The target was the large ribosomal subunit protein mL53 from Saccharomycetales.

Target sequence: MITKYFAKVSVSFNPLVAAAKPARVFLSNIPPKSRNASIALTQKILAPSSTEPSVISVTFKDGNVISLDPTQNSTVEVAEAFDRYSRVLKLKDDISEE

Starting nanobody (VHH), numbered sequentially along the chain: EVQLVESGGGTVQPGGSLRLSCEVSGTISPNDLHGWDRQAPGKQRELVATIISKNIMSYADSVKGRFAISRDKDKNTVYLEMNNLKPEDTAVYYCDVVQFADDPYDDRRSWGQGTQVTVSS

Predicted starting complex, target first:
């Protein structure tokens, strides 16, 4: 998973449900050295009784926010969704020669 | 090679609605990433909406709840439904596509020529 363009990561999920696996795998792919250094990481554990939706939200270095529901996406689909936008930002860097 | 043609722009009053269309032709894939950008006079081009994947859409904060992006794969057309339009939405709107290759070094981004949207009282 490409994390170079992440600025903030927010994860809300219930770890006790089977659908929590995509959120747990996503978190495991964030480099430990980047947590609360280059990437501001926030986690919220939802109680079993909570009606709040599960969400993974990434704020990229360009300011755009991409959010998805980890209970509606596979582990691979989650990683690919954020990688797709990271590749868009890579194209902007290559073209602009900043 | 891909070509993008935007349509559906025009002049509307504040609170009005428009539906932009982007016809996509050439070498296309269901794996392509489609979106809309806009550029107001004297401002930088900004992201408006993106279809990240089948079930994942991203919107700029300034348009959340008012704009909706969708794609009709049968017609190779991308839409932007714009509701509750405001004067600050006045811009040239560009449809774009990113074609992902097996080697990310070969990824490509293309834009259309744009369609003007004007929101005036």
């Amino acid at each position: 998973m490409i994390t170079k363009y992440f600025a903030k990561v927010s994860v809300s999920f219930n770890p006790l449900v089977a659908a929590a696996k995509p959120a747990r795998v996503f978190l495991s792919n964030i480099p430990p050295k980047s947590r609360n250094a280059s990437i501001a990481l926030t986690q919220k554990i939802l109680a079993p009784s909570s009606t709040e939706p599960s969400v993974i939200s990434v704020t990229f270095k360009d300011g755009n926010v991409i959010s998805l529901d980890p209970t509606q996406n596979s582990t691979v689909e989650v990683a690919e969704a954020f990688d797709r936008y990271s590749r868009v930002l890579k194209l902007k860097d290559d073209i602009s020669e900043e | 090679e891909v070509q993008l043609v935007e349509s559906g722009g025009g002049t509307v009053q504040p609170g009005g609605s428009l539906r932009l269309s982007c016809e996509v032709s050439g070498t296309i894939s269901p794996n392509d990433l489609h979106g809309w950008d806009r550029q107001a006079p004297g401002k930088q081009r900004e992201l408006v909406a993106t279809i990240i994947s089948k079930n994942i859409m991203s919107y700029a904060d300034s348009v959340k709840g008012r704009f909706a992006i969708s794609r009709d794969k049968d017609k190779n057309t991308v839409y932007l439904e714009m509701n509750n339009l405001k004067p600050e939405d006045t811009a040239v709107y560009y449809c774009d596509v990113v074609q992902f290759a097996d080697d990310p070094y070969d990824d490509r981004r293309s834009w259309g020529q744009g369609t003007q949207v004007t929101v005036s009282s």

All structures and outcomes here were computed, so every effect on binding is a prediction that was not tested in an assay.

The first design carried p.Ser58Gly in the binder's CDR2, where the serine had hydrogen-bonded to the backbone of target Val65. The predicted consequence for complex formation was a gain, and this became the current lead. Gly58 only grazed the target strand at Asn64, Val65 and Ile66, but binder Thr50 and Tyr59 gained hydrogen bonds to Asn64, and Thr50 settled against target Tyr85. Removing the side chain probably let the neighboring residues draw closer.

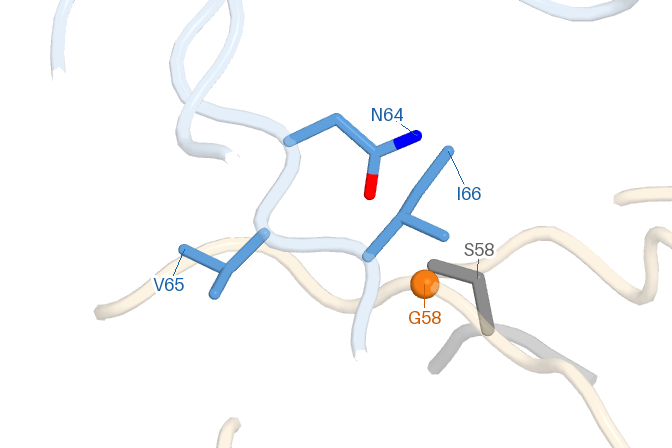
p.Ser58Gly beside target Asn64, Val65 and Ile66, with the old side chain in gray, the new one in orange and target residues in blue. These views use one predicted model apiece and draw its polar contacts as dashes; the text follows the consensus of the predictions, so the two can differ.

Next came p.Ile52Trp, also in CDR2. The isoleucine had rested against target Ile66, Ala81 and Tyr85, with a backbone hydrogen bond to Arg84. Following this mutation, the binder was expected to bind far less tightly. Trp52 still reached Ile66, Ala81 and Arg84, but binder Thr50 lost its bond to target Asn64 and binder Ile56 left target Leu68. The bulky indole seemed to wedge CDR2 away from the strand.

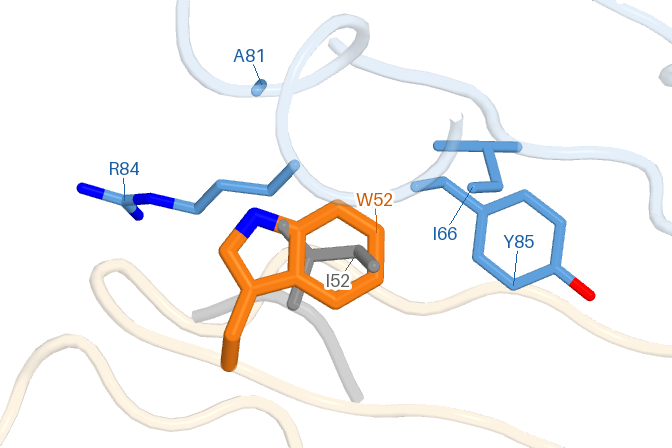
p.Ile52Trp with target Ile66, Ala81, Arg84 and Tyr85.

In CDR3, p.Phe100Tyr was paired with p.Tyr105Asn. Binder Phe100 had lain across Arg84, Arg87 and Val88 on the target helix, while Tyr105 only brushed target Lys90. The predicted verdict on binding was no real change, and neither mutation was kept. Tyr100 stayed against both arginines and hydrogen-bonded to the Arg84 backbone, while Asn105 remained peripheral. The new bond may have been offset by losing the Val88 contact and the bond from binder Thr50 to target Asn64.

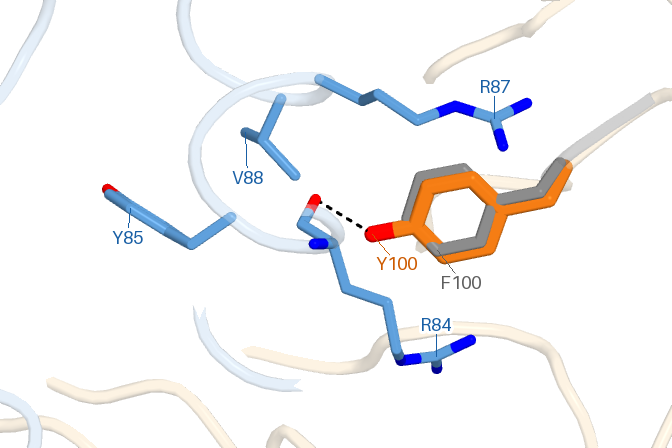
p.Phe100Tyr with target Arg84, Tyr85, Arg87 and Val88.

With p.Ile52Thr, a smaller, polar residue replaced the isoleucine lying against target Ile66, Ala81 and Tyr85. In computed terms, this amounted to a large setback. The variant could not be placed reliably on the target, so its contacts were unknown. Threonine may have surrendered hydrophobic packing without offering anything in exchange.

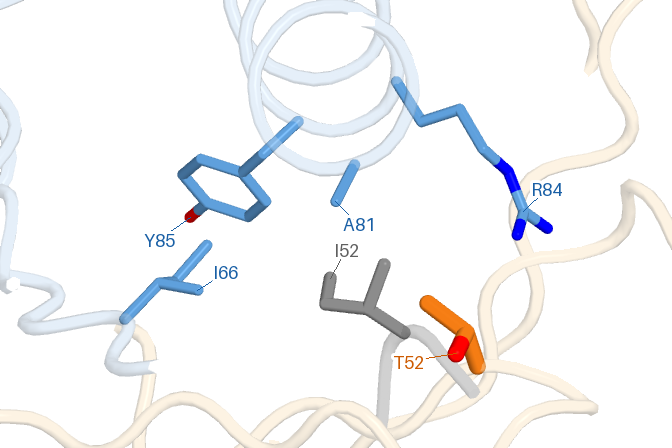
p.Ile52Thr, laid onto the earlier design's pose, with target Ile66, Ala81, Arg84 and Tyr85.

The mutation p.Ala101Tyr enlarged a CDR3 residue whose backbone had hydrogen-bonded to target Arg87. It did essentially nothing to predicted binding and was set aside. Tyr101 made the same bond and its ring found no partner, although some contacts shifted elsewhere. An interaction made through the main chain presumably cared little about the side chain.

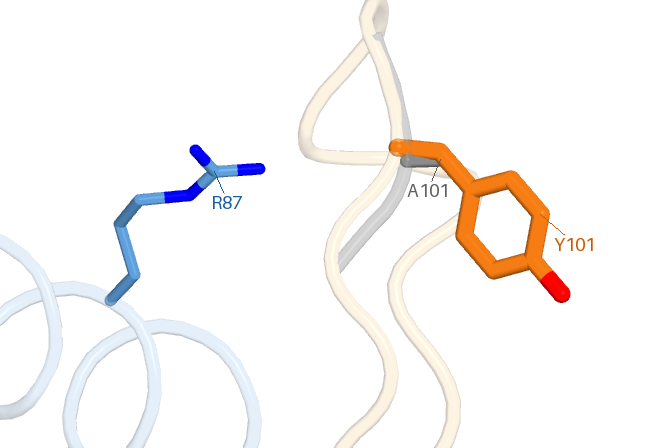
p.Ala101Tyr with target Arg87.

Further along CDR3, p.Arg109Ile replaced an arginine that had sat close to the positive charge of target Lys92. Modelled binding surpassed that of the current lead, and Ile109 was carried forward alongside Gly58. The isoleucine nestled against target Leu91. The likely benefit came both from relieving charge repulsion and from giving an exposed leucine a hydrophobic partner.

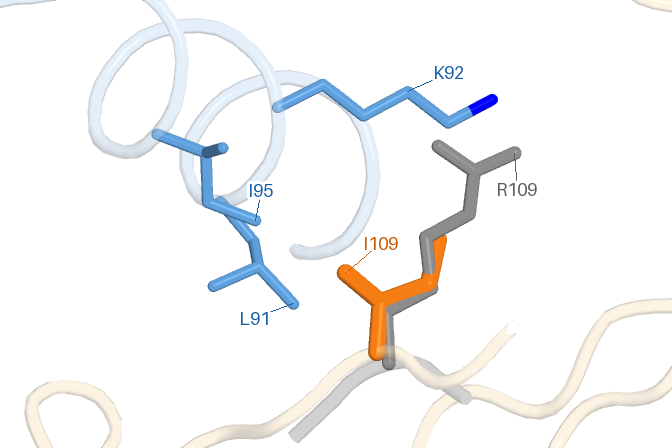
p.Arg109Ile with target Leu91, Lys92 and Ile95.

The mutation p.Ile52Asp put a negative charge where the isoleucine had touched target Ile66, Ala81 and Tyr85 and bonded through its backbone to Arg84. It made no appreciable difference to predicted complex formation, so the current lead stood. Asp52 gave up that packing for a salt bridge with Arg84, and binder Lys54 paired with target Glu77, while contacts to target Val88 and Leu91 thinned. Charge pairing apparently repaid the lost packing, which threonine could not have done.

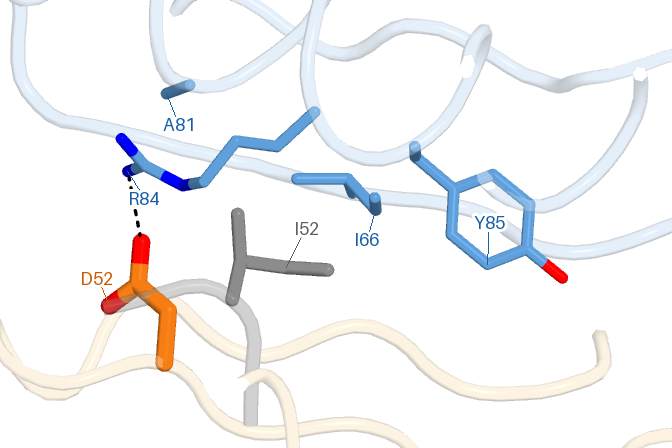
p.Ile52Asp with target Ile66, Ala81, Arg84 and Tyr85.

Another aspartate, p.Phe100Asp, replaced the ring covering target Arg84, Arg87 and Val88. After this mutation, the binder was expected to hold the target far less tightly. No dependable arrangement of the complex emerged. Despite the nearby arginines, a negative charge was not enough, perhaps because aspartate was too short to cover their long aliphatic stems.

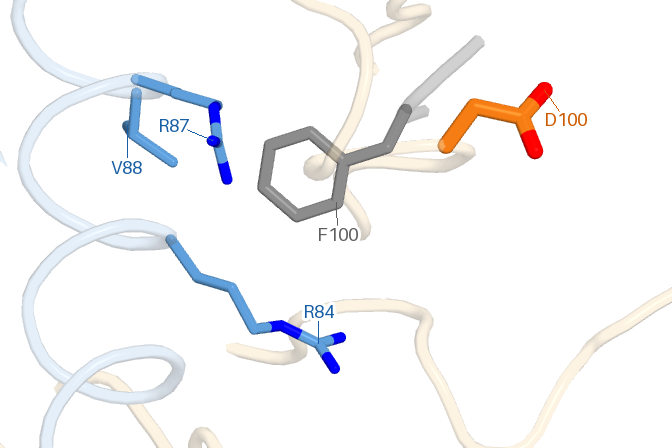
p.Phe100Asp with target Arg84, Arg87 and Val88.

The next design combined p.Ile56Phe, at the CDR2 residue touching target Leu68, with p.Phe100Asn, at the ring lying on target Arg84, Arg87 and Val88. Binding was predicted to worsen sharply. The binder's position was too uncertain to read contacts from, and the blame could not be divided. Asparagine shared aspartate's short reach, but the larger residue at position 56 might also have fitted poorly.

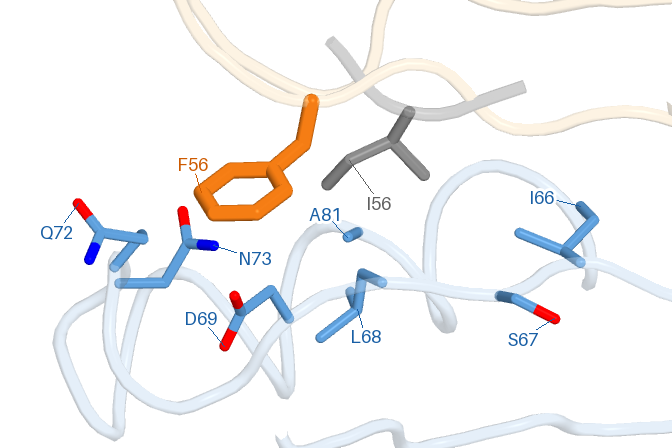
p.Ile56Phe with target Ile66, Ser67, Leu68, Asp69, Gln72, Asn73 and Ala81.

A single mutation, p.Ile56Tyr, then changed the isoleucine that leaned on target Leu68. The computed result was a setback. Tyr56 kept the Leu68 contact and added a hydrogen bond to target Asn73, but binder Thr50 lost its bond to target Asn64. Accommodating an aromatic ring here may have disturbed the fit along the rest of the strand.

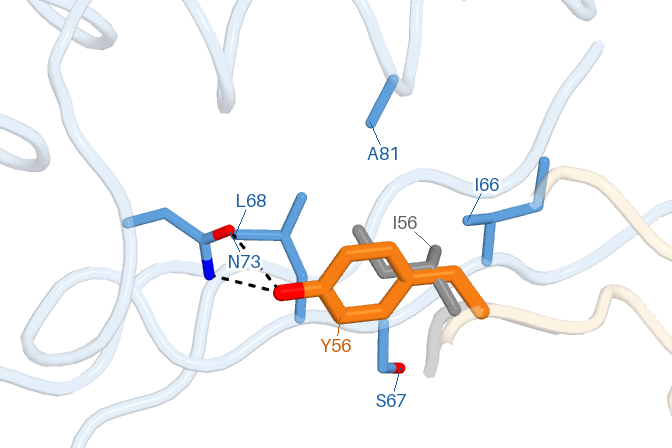
p.Ile56Tyr with target Ile66, Ser67, Leu68, Asn73 and Ala81.

The mutation p.Gly58Ala added a methyl group where glycine had only skimmed target Asn64, Val65 and Ile66. Its effect was to reduce predicted binding relative to the current lead. Ala58 pressed against target Ile66 and Tyr85, but the bond from binder Thr50 to target Asn64 disappeared and framework Leu47 rearranged its contacts. Even a methyl seemed to act as a spacer, costing more than its packing returned.

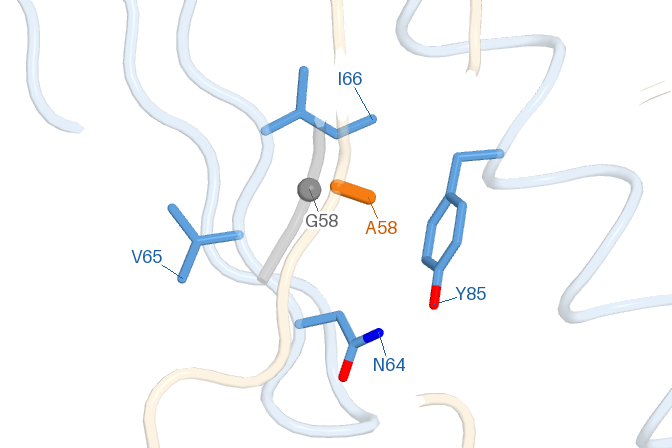
p.Gly58Ala with target Asn64, Val65, Ile66 and Tyr85.

Then p.Ile52Asp returned together with p.Phe100Gln, replacing the isoleucine on target Ile66, Ala81 and Tyr85 and the phenylalanine on target Arg84, Arg87 and Val88. Modelled binding exceeded that of the current lead, and both mutations were adopted. Asp52 formed a salt bridge with Arg84, binder Lys54 lay against that arginine, and Gln100 hydrogen-bonded to its backbone while resting on Arg87. Since Asp52 alone had been neutral, adding Gln100 made the difference, though it was never tried without Asp52. Glutamine plausibly had the reach that aspartate and asparagine lacked.

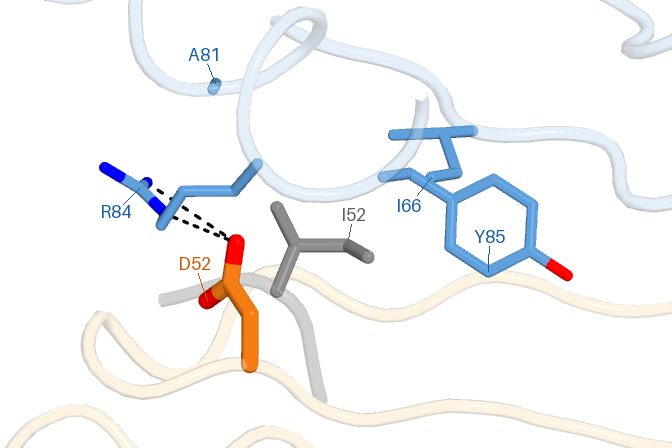
p.Ile52Asp with target Ile66, Ala81, Arg84 and Tyr85.

In CDR3, p.Asp106Arg reversed the charge of a residue with no persistent target contact. Predicted complex formation was unaffected, and the mutation was not kept. Arg106 likewise stayed clear of the target, which probably explained why its charge mattered so little.

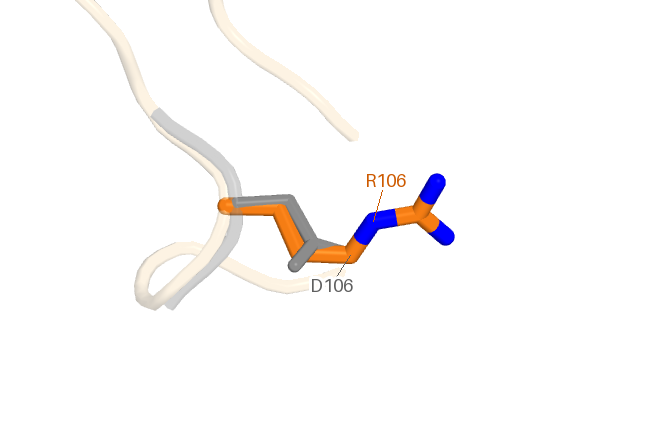
p.Asp106Arg, with no target residue near enough to be drawn.

With p.Gly58Val, a branched side chain replaced the glycine that skirted target Asn64, Val65 and Ile66. The resulting binder was expected to bind much less tightly. Its placement on the target could not be established. Together with serine and alanine, valine suggested that any side chain here obstructed a close approach to the strand.

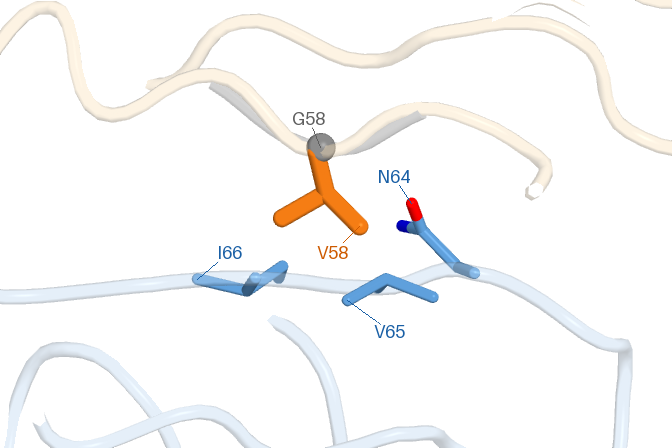
p.Gly58Val, laid onto the earlier design's pose, with target Asn64, Val65 and Ile66.

Next door, p.Tyr59Met changed a binder residue whose backbone had hydrogen-bonded to target Asn64 and to the main chain of Val65. Predicted binding held steady, and the tyrosine was retained. Met59 preserved the same bonds, so this position appeared to contribute through its backbone, much as position 101 did.

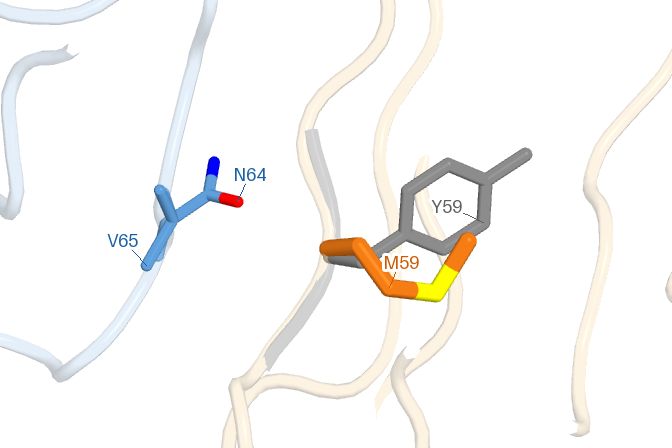
p.Tyr59Met with target Asn64 and Val65.

Another design joined p.Pro30Ser, at a CDR1 residue with no lasting target contact, to p.Lys54Arg, at the CDR2 lysine lying against target Arg84. By the prediction, this was a neutral change, and the current lead remained. Ser30 stayed out of the interface. Arg54 still lay against Arg84, with their like charges close together, so the swap probably preserved the packing without improving it.

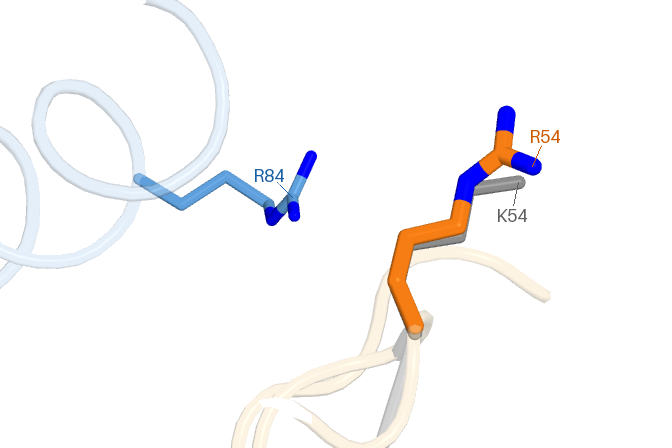
p.Lys54Arg with target Arg84.

The mutation p.Lys54Arg was also combined with p.Asp106Arg, changing the lysine against target Arg84 and the aspartate that had no regular partner. The pair did essentially nothing to predicted binding and was not adopted. Arg106 again made no lasting contact, while Arg54 lay against Arg84 and this time formed a salt bridge with target Glu77. The contacts did not explain why that bridge brought no gain.

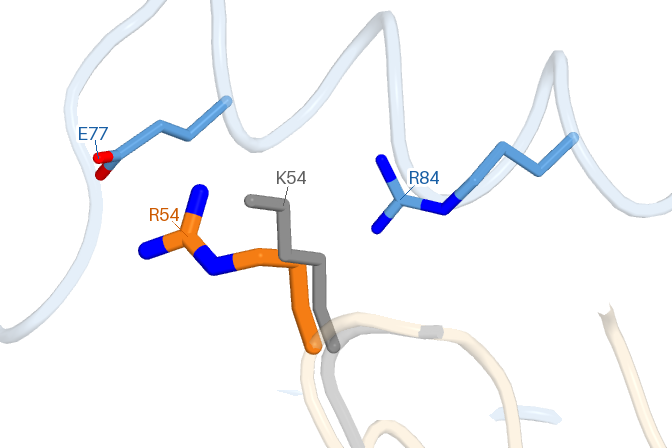
p.Lys54Arg with target Glu77 and Arg84.

The best design overall carried p.Ile52Asp, p.Ser58Gly, p.Phe100Gln and p.Arg109Ile. It was predicted to bind far better than the starting nanobody, with a confidently modelled interface.

Final sequence: EVQLVESGGGTVQPGGSLRLSCEVSGTISPNDLHGWDRQAPGKQRELVATIDSKNIMGYADSVKGRFAISRDKDKNTVYLEMNNLKPEDTAVYYCDVVQQADDPYDDRISWGQGTQVTVSS

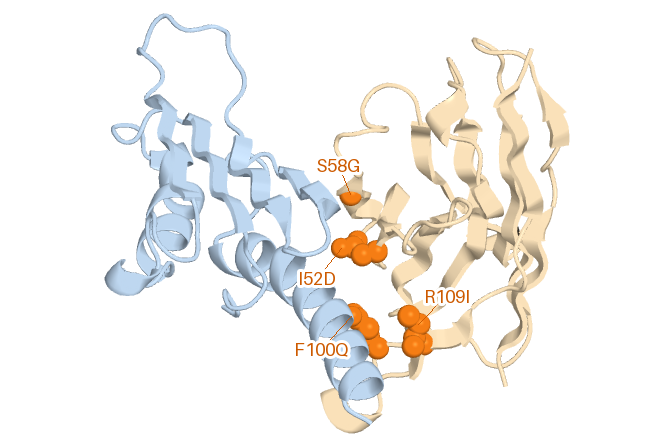
The whole final complex, with the target in pale blue, the binder in pale orange and the side chains that differ from the start as orange spheres.

Along the target strand from Asn64 to Leu68, the predictions favored a close fit. That meant glycine at binder position 58, with Thr50 and the backbone of residue 59 hydrogen-bonding to the strand, and Leu47 and Thr50 resting on nearby target Tyr85. Binder position 56 did better with isoleucine against target Leu68 than with tyrosine.

On the target helix, the predictions favored engaging Arg84 and Arg87 through binder Asp52 combined with Gln100, supported by the Asp107 salt bridge and the backbone bond from residue 101, both to Arg87. Position 100 appeared to need reach, whether from glutamine or an aromatic ring, and position 52 either isoleucine's packing or aspartate's charge. Further along, target Val88 and Leu91 suited hydrophobic partners, supplied by binder Leu33, Val98 and Ile109.

The features to avoid, according to the predictions, were a side chain at binder position 58, tryptophan or threonine at 52, an aromatic ring at 56, a short polar residue at 100, and a positive charge at 109 beside target Lys92. The mutations tried at binder positions 30, 54, 59, 101, 105 and 106, some only in pairs, left predicted binding about where it was.